A lone tryptophan sits in a loop just past a helix of the target, a HicB family antitoxin from a type II toxin-antitoxin system. Around it, the site takes in the helix's tyrosine and methionines, a short strand and several acidic residues. The binder is a nanobody (VHH).

Target: MTYKVILERQEEGGYTVFVPKLPDVVSEGDTKKEALENIKDAIKGYLETMEEMGWKPPKIEEETVDVKITAA

Starting nanobody: EVQLVESGGGLVQPGGSLRLSCTTSTSLSGLLFVGWYRQAPGKQRELVASILQLGRELYADSMKGRFTISRDNARNTVFLEMNNLTTEDTAVYYCNARPARPREGEYEYWGQGTQVTVSS

In silico complex, binder last:
């Protein structure tokens, strides 16, 4: 299975990682490599537990919107 | 290693309420699932409720409506509010946690349990 992930670089160093299709899951790491390894572990643990308990992840849809922003 | 300490159990009359607490030795943000199981004498342990890393609450089908799970991230504490208790709710209640990153050792951690007794 392949999941898209989004990494947010932290001001103090390191990364927080989100999974758009699995909004219940988040991980972090000191390096990009570590953060990606950690989110893979978290995704696996999450999906295995959800299946074990008979729970389903939230249904996720992605859309785009156009936004006009005026300076403050 | 994650340590879990339950509190709030005790003796209560039918129809009463109790609030259980589970304090974790680590930040709740590192735990995918923190929740409650119970085991009555002679029965298998059963899931009651779980709260996810980002706050989503999940309940066993049989527990919906009377029990509420919640948390306080600043105090590393997860709560189980139990209302309208009956003698069938008498059990040892265990806190359980599954970390975001399983490491060497356990994929889950258990507390020691807290006894809830519903009796006249």
């Amino acid at each position: 299975m392949t999941y898209k992930v989004i990494l947010e670089r932290q001001e103090e160093g390191g990364y927080t990682v989100f999974v758009p299709k699995l909004p219940d899951v988040v991980s972090e790491g000191d390096t990009k490599k570590e953060a990606l390894e950690n989110i893979k572990d978290a995704i696996k643990g999450y999906l295995e537990t959800m299946e074990e308990m008979g729970w389903k992840p939230p249904k996720i849809e992605e859309e785009t919107v156009d936004v006009k922003i005026t300076a403050a | 290693e994650v340590q879990l300490v339950e509190s709030g159990g005790g003796l209560v009359q039918p129809g009463g309420s109790l609030r259980l607490s589970c304090t974790t030795s680590t930040s709740l943000s590192g735990l995918l699932f923190v929740g409650w199981y119970r085991q009555a004498p002679g029965k298998q342990r059963e899931l009651v409720a779980s709260i996810l890393q980002l706050g989503r609450e999940l309940y066993a089908d049989s527990m919906k409506g009377r029990f509420t799970i919640s948390r306080d991230n600043a105090r590393n504490t997860v709560f189980l509010e139990m209302n309208n208790l009956t003698t069938e709710d008498t059990a040892v209640y265990y806190c359980n946690a599954r970390p975001a990153r399983p490491r060497e050792g356990e994929y889950e951690y258990w507390g020691q349990g807290t006894q809830v007794t519903v009796s006249s």

All structures here, and all verdicts on whether a swap helps, hurts or leaves binding alone, are computed rather than measured. Numbering is sequential along each chain and follows no antibody scheme.

At the start, the binder's Leu32 and Phe33 in CDR1 lie against the helix, while its Phe33, Leu47, Ser50 and Leu58 gather around target Trp55. CDR2 also meets target Asp24 and Val26, and CDR3 reaches target Asn38, Thr49 and Glu52. Each step alters the running best, initially this design, and swaps are carried forward only if they improve on it.

Step 1, R98K in CDR3, is predicted to weaken binding. The binder's arginine rests on target Thr49, hydrogen-bonds to it and forms a salt bridge with target Glu52. Lysine only grazes the threonine. Since the charge is unchanged, the longer reach and extra hydrogen-bond donors of arginine probably make the difference.

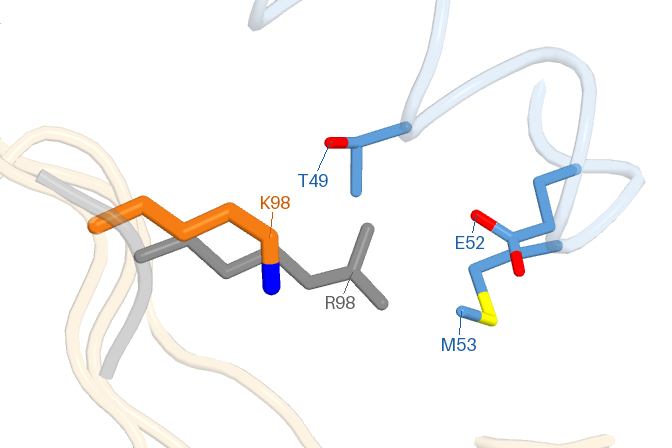
R98K, with the old side chain in gray, the new one in orange, and target Thr49, Glu52 and Met53 in blue. The close-ups each come from a single predicted structure, whose polar contacts are dashed; the text goes by what most predictions agree on, which may be fewer bonds.

Step 2, F33I+A100I, is strongly disfavored by the calculation. Binder Phe33 starts out nestled among target Tyr46, Thr49, Met50 and Trp55, whereas Ala100 in CDR3 just brushes target Asp41 and Ala42. The altered nanobody cannot be placed reliably, so there are no new contacts to read, and this step cannot apportion the loss between the swaps.

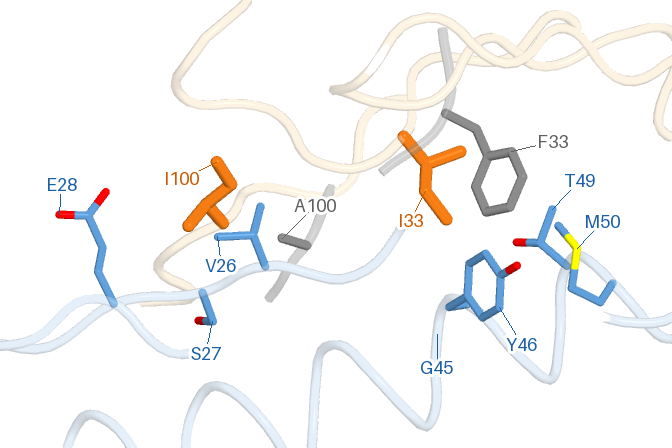
F33I+A100I, with target Val26, Glu28, Tyr46, Thr49 and Met50.

With R56M+R101T in step 3, predicted binding is much weaker. Arg56 in the binder's CDR2 forms a salt bridge with target Asp24 and leans on target Pro58, while Arg101 in CDR3 hydrogen-bonds to target Asn38. No dependable complex emerges without them. Removing positive charges may be costly against so acidic a site.

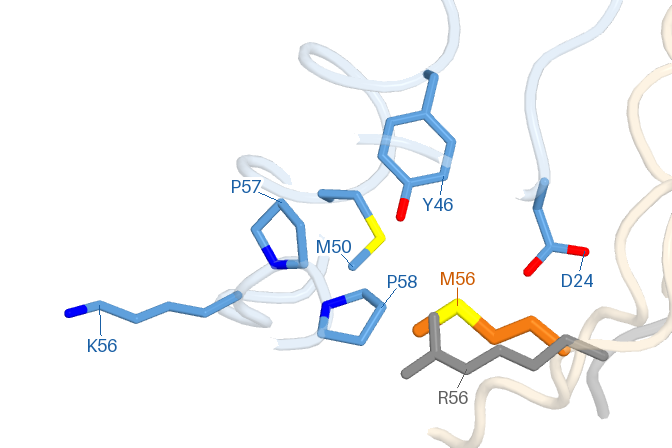
R56M, with target Asp24, Tyr46 and Pro58.

Step 4, R56L+A100I, is predicted to be very harmful. Again the calculation fails to settle on a binding arrangement. Leucine cannot replace binder Arg56's salt bridge to target Asp24, which is a plausible cause, although the accompanying isoleucine leaves the blame uncertain.

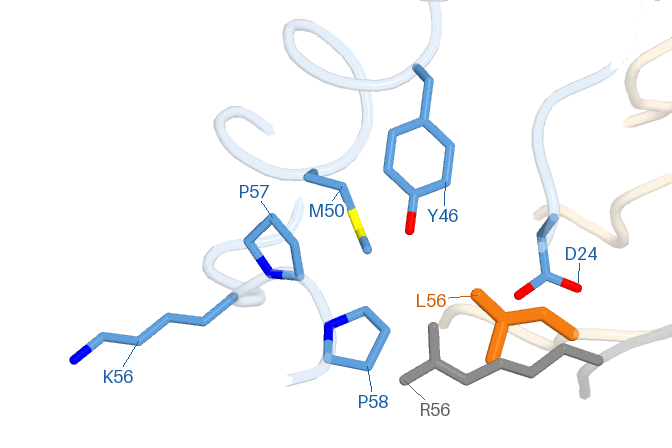
R56L, with target Asp24, Met50 and Pro58.

Step 5 makes F33I alone, and the result is expected to be a weaker binder. Of the phenylalanine's target neighbors, isoleucine keeps only Trp55. The damage spreads: binder Leu32 leaves target Gly45, binder Ser50 leaves target Trp55, and binder Gln53 loses its hydrogen bond to the backbone of target Val26. In this pose, the broad ring seems to span a surface that a smaller, branched side chain cannot.

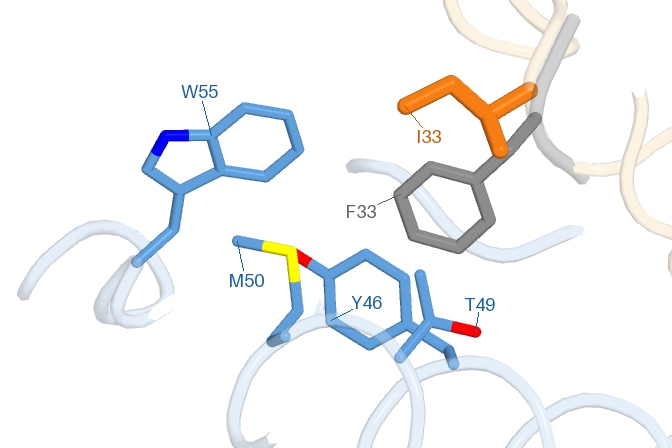
F33I, with target Tyr46, Thr49, Met50 and Trp55.

Step 6, R56S, is predicted to weaken binding greatly. Serine is short and uncharged, ill equipped to pair with target Asp24 or reach target Pro58, and the nanobody's position becomes uncertain. This single swap shows that replacing binder Arg56 can produce a large predicted loss by itself.

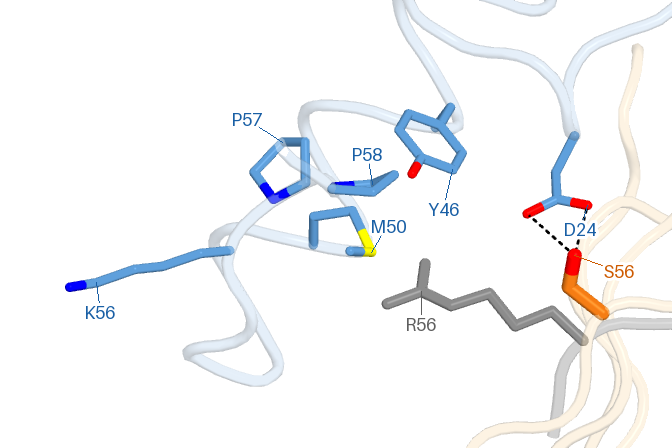
R56S, with target Asp24, Tyr46 and Pro58.

The calculation disfavors step 7, L32I+Q53M. Binder Leu32 covers target Ala42, Gly45 and Tyr46, but isoleucine, which branches closer to the backbone, retains only the tyrosine. In CDR2, methionine still lies against target Val26 but lacks glutamine's hydrogen bond to that residue's backbone. Either loss could contribute.

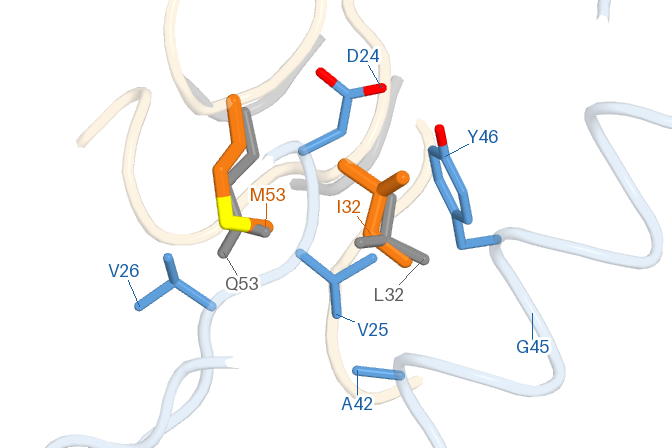
L32I+Q53M, with target Val26, Ala42, Gly45 and Tyr46.

Step 8, Q53I, is predicted to be harmless but of no clear benefit, so the starting design remains the running best. Isoleucine stays against target Val26 without the hydrogen bond, and binder Leu32 slips off target Gly45. That bond appears dispensable, or perhaps nonpolar contact with the valine makes up for it.

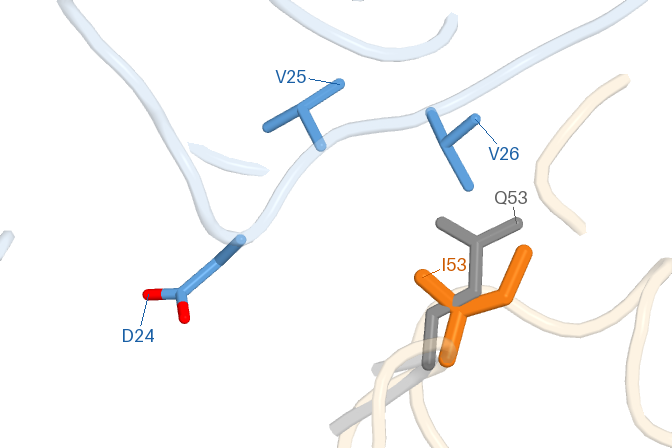
Q53I, with target Asp24, Val25 and Val26.

In step 9, L32Y, predicted binding is stronger, and this design becomes the running best. Tyrosine keeps only target Ala42 of leucine's partners, and the nanobody shifts on the target. Binder Leu54 now meets target Pro23, binder Arg98 hydrogen-bonds to the backbone of target Gly45, and binder Ala100 settles onto target Val26. Meanwhile, binder Phe33 gives up target Tyr46, Met50 and Trp55. The benefit seems to come from this reseating, since the tyrosine's own contacts hardly explain it.

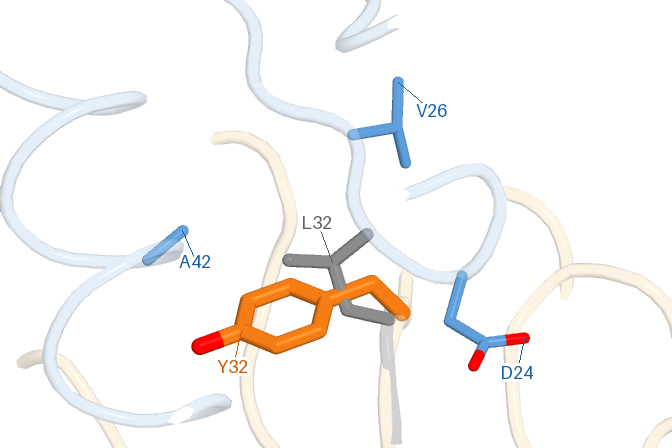
L32Y, with the old binder laid onto the new pose, beside target Asp24, Val26 and Ala42.

Step 10 adds A100I+P102R and is predicted to be very harmful. In the shifted pose, binder Ala100 touches target Val26 and Ser27 and makes a backbone-to-backbone hydrogen bond with target Glu28. Isoleucine extends the packing to that glutamate, but the bond is absent. Binder Pro102 rests on target Asn38, whereas arginine forms a salt bridge with target Asp41. A new ion pair may be poor compensation for a backbone bond and the rigidity that proline lends a loop.

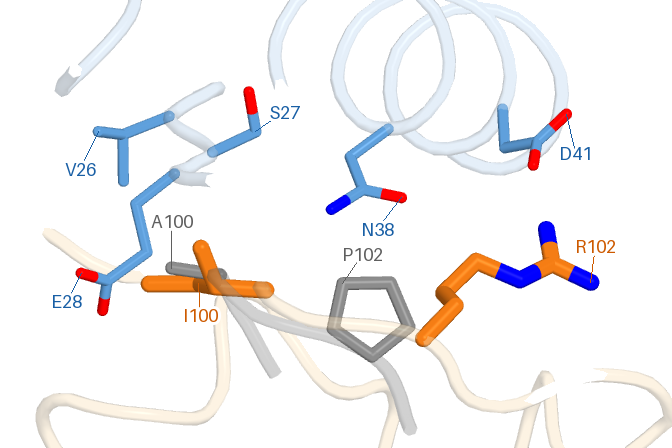
A100I+P102R, with target Val26, Ser27, Glu28, Asn38 and Asp41.

Step 11, Q53I+P102R, is expected to give a much weaker binder. Isoleucine adds target Asp24 to the existing contact with target Val26, and arginine again trades target Asn38 for Asp41. Binder Phe33 comes off target Thr49, and binder Arg98 loses its bond to target Gly45. P102R is shared with the previous step, making it the likelier culprit, though neither step isolates it.

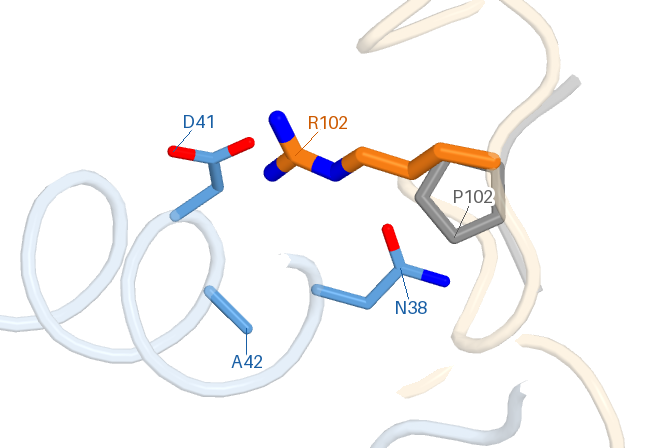
P102R, with target Asn38, Asp41 and Ala42.

Step 12, Q53I+A100I, is predicted to strengthen binding, and both swaps join L32Y in the running best. Where binder Gln53 rested on target Val26, isoleucine only skims that residue and target Asp24. Binder Ile100 lies along target Val26, Ser27 and Glu28, and this time the backbone hydrogen bond survives. Fuller coverage of the strand, with binder Pro102 still in place, is a reasonable explanation, but the credit belongs to the pair.

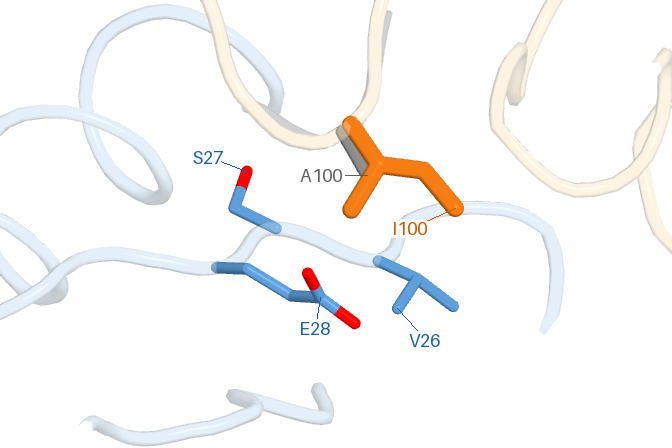
A100I, with target Val26, Ser27 and Glu28.

R56D+P102L, step 13, is heavily disfavored by the calculation. By now, binder Arg56 hydrogen-bonds to target Tyr46 as well as engaging target Asp24 and Pro58. Aspartate gives this up and sets one negative charge beside another, which probably repels. Leucine preserves proline's contact with target Asn38. Binder Ile53 and Leu54 gain contacts with target Asp24, but binder Phe33 loses target Thr49 and binder Arg101 loses target Gly29.

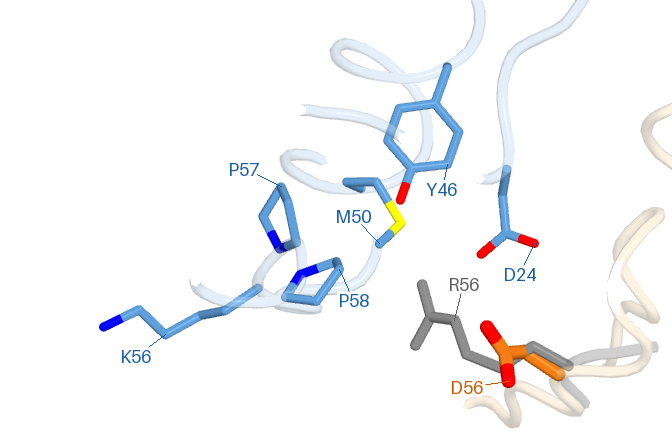
R56D, with target Asp24, Tyr46 and Pro58.

For step 14, I100D+P102I, predicted binding is far weaker. Aspartate keeps the backbone bond to target Glu28, yet abandons target Val26 and brings a like charge near the glutamate. Isoleucine at binder position 102 meets target Asp41 instead of Asn38. Binder Phe33, Arg56 and Tyr107 also lose their contacts with target Thr49, Tyr46 and Asp41, respectively. Repulsion and an altered loop may both be at work.

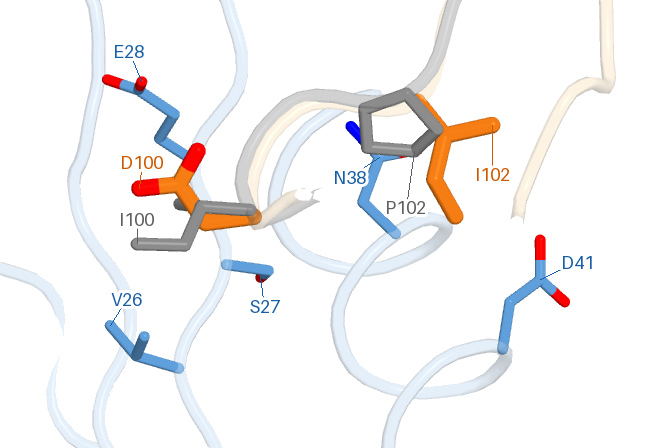
I100D+P102I, with target Val26, Glu28, Asn38 and Asp41.

Step 15, I53N+Y59M in CDR2, is predicted to be harmful. Asparagine makes fuller contact with target Val26 than isoleucine does. However, binder Tyr59 has a backbone hydrogen bond to target Trp55, which methionine scarcely reaches, and binder Phe33 parts from target Thr49. A side-chain swap can evidently disturb a backbone contact, though either swap could account for the outcome.

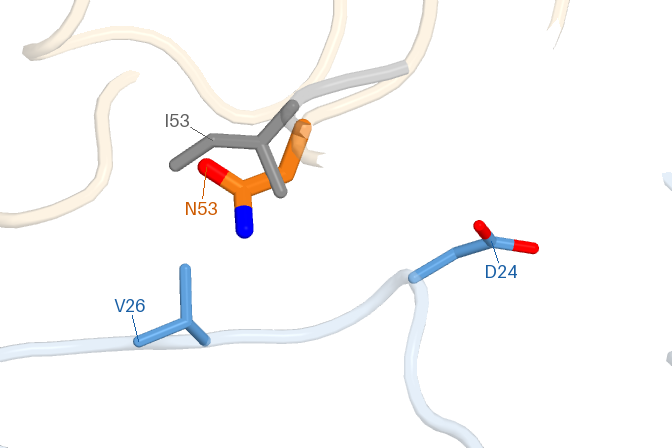
I53N, with target Asp24 and Val26.

Step 16, L52D+R101H, is predicted to weaken binding severely. In the running best, binder Leu52 sits against target Asp24, and binder Arg101 lies over target Glu28 and Gly29, forming salt bridges with target Glu28 and Asp30. The variant yields no trustworthy complex. Both swaps look electrostatically unfavorable: one puts an acid beside an acid, and the other offers two carboxylates a short, mostly neutral histidine.

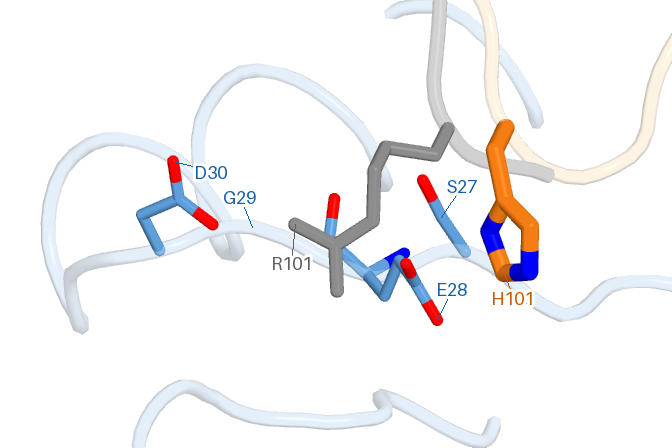
R101H, with target Ser27, Glu28, Gly29 and Asp30.

Step 17, Y107H in CDR3, leaves predicted binding about the same and is not carried forward. Histidine rests on target Asp41 as tyrosine does, suggesting that either ring can supply this contact.

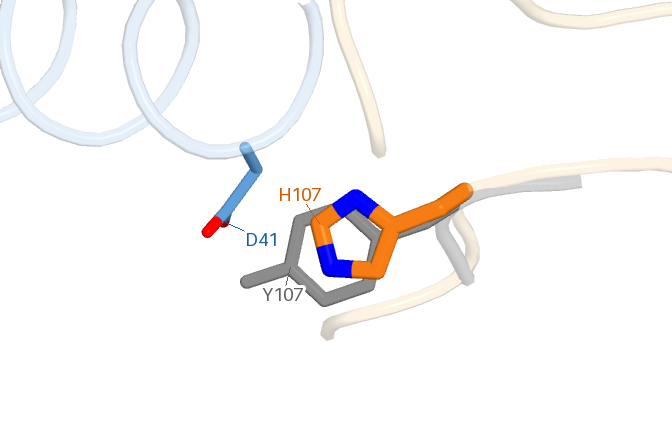
Y107H, with target Asp41.

Step 18 makes R56D alone and is expected to give a far weaker binder. The salt bridge to target Asp24 turns into a close approach of like charges, and the contacts with target Tyr46 and Pro58 disappear. Binder Ile53 and Leu54 again move in on target Asp24 without rescuing the design. This swap is thus enough for a predicted loss like that of step 13, which leaves the effect of P102L unknown.

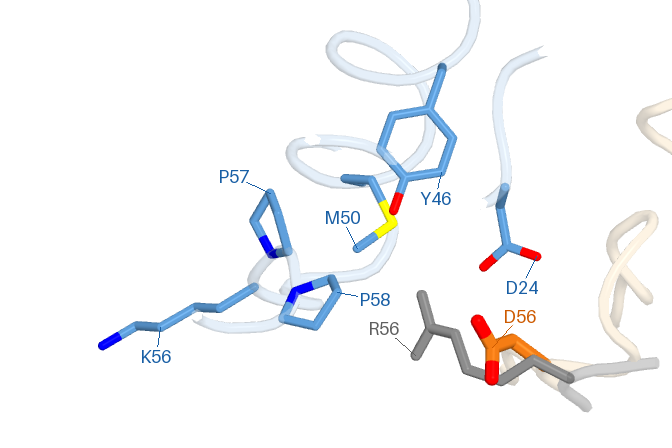
R56D, with target Asp24, Tyr46, Met50 and Pro58.

The best design overall is that of step 12, L32Y+Q53I+A100I. It is predicted to bind far more strongly than the start, and its interface is modelled with confidence.

Final nanobody: EVQLVESGGGLVQPGGSLRLSCTTSTSLSGLYFVGWYRQAPGKQRELVASILILGRELYADSMKGRFTISRDNARNTVFLEMNNLTTEDTAVYYCNARPIRPREGEYEYWGQGTQVTVSS

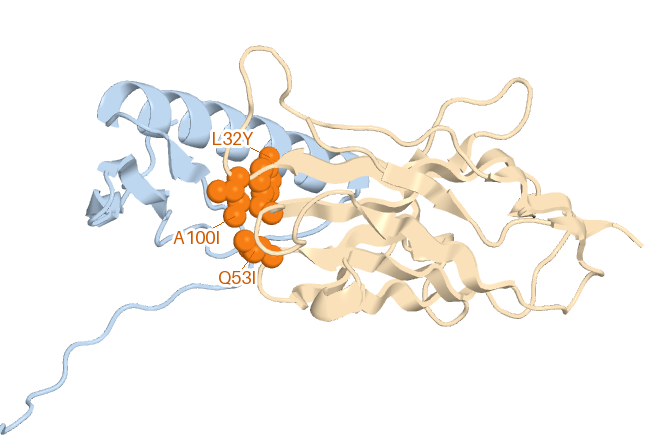
The whole final complex, with the target in pale blue, the binder in pale orange and the side chains that differ from the start as orange spheres.

Against this target, the predictions favor arginines facing the acidic loop and strand. Binder Arg56, paired with target Asp24, has the firmest support. Binder Arg101 engages target Glu28 and Asp30, though it was only replaced alongside other swaps. Binder Arg98 hydrogen-bonds to the helix, and lysine is a poorer substitute in the starting pose.

Around these charges, the predictions favor tyrosine at binder position 32 over target Ala42, and isoleucines together at binder positions 53 and 100, the latter covering the strand while its backbone bonds to target Glu28. Phenylalanine is preferred to isoleucine at binder position 33, at least before the shift. Target Trp55 and the nearby methionines are covered by binder Leu47 and Leu58, both untested, with binder Tyr59 adding a backbone bond. Binder position 107 accepts tyrosine or histidine.

The calculations argue against acidic side chains near target Asp24 or Glu28, and against shortening or neutralizing the arginines. They also favor keeping binder Pro102 on target Asn38: it was never swapped alone, but every design lacking it is predicted to bind much more weakly, even one that gains a salt bridge.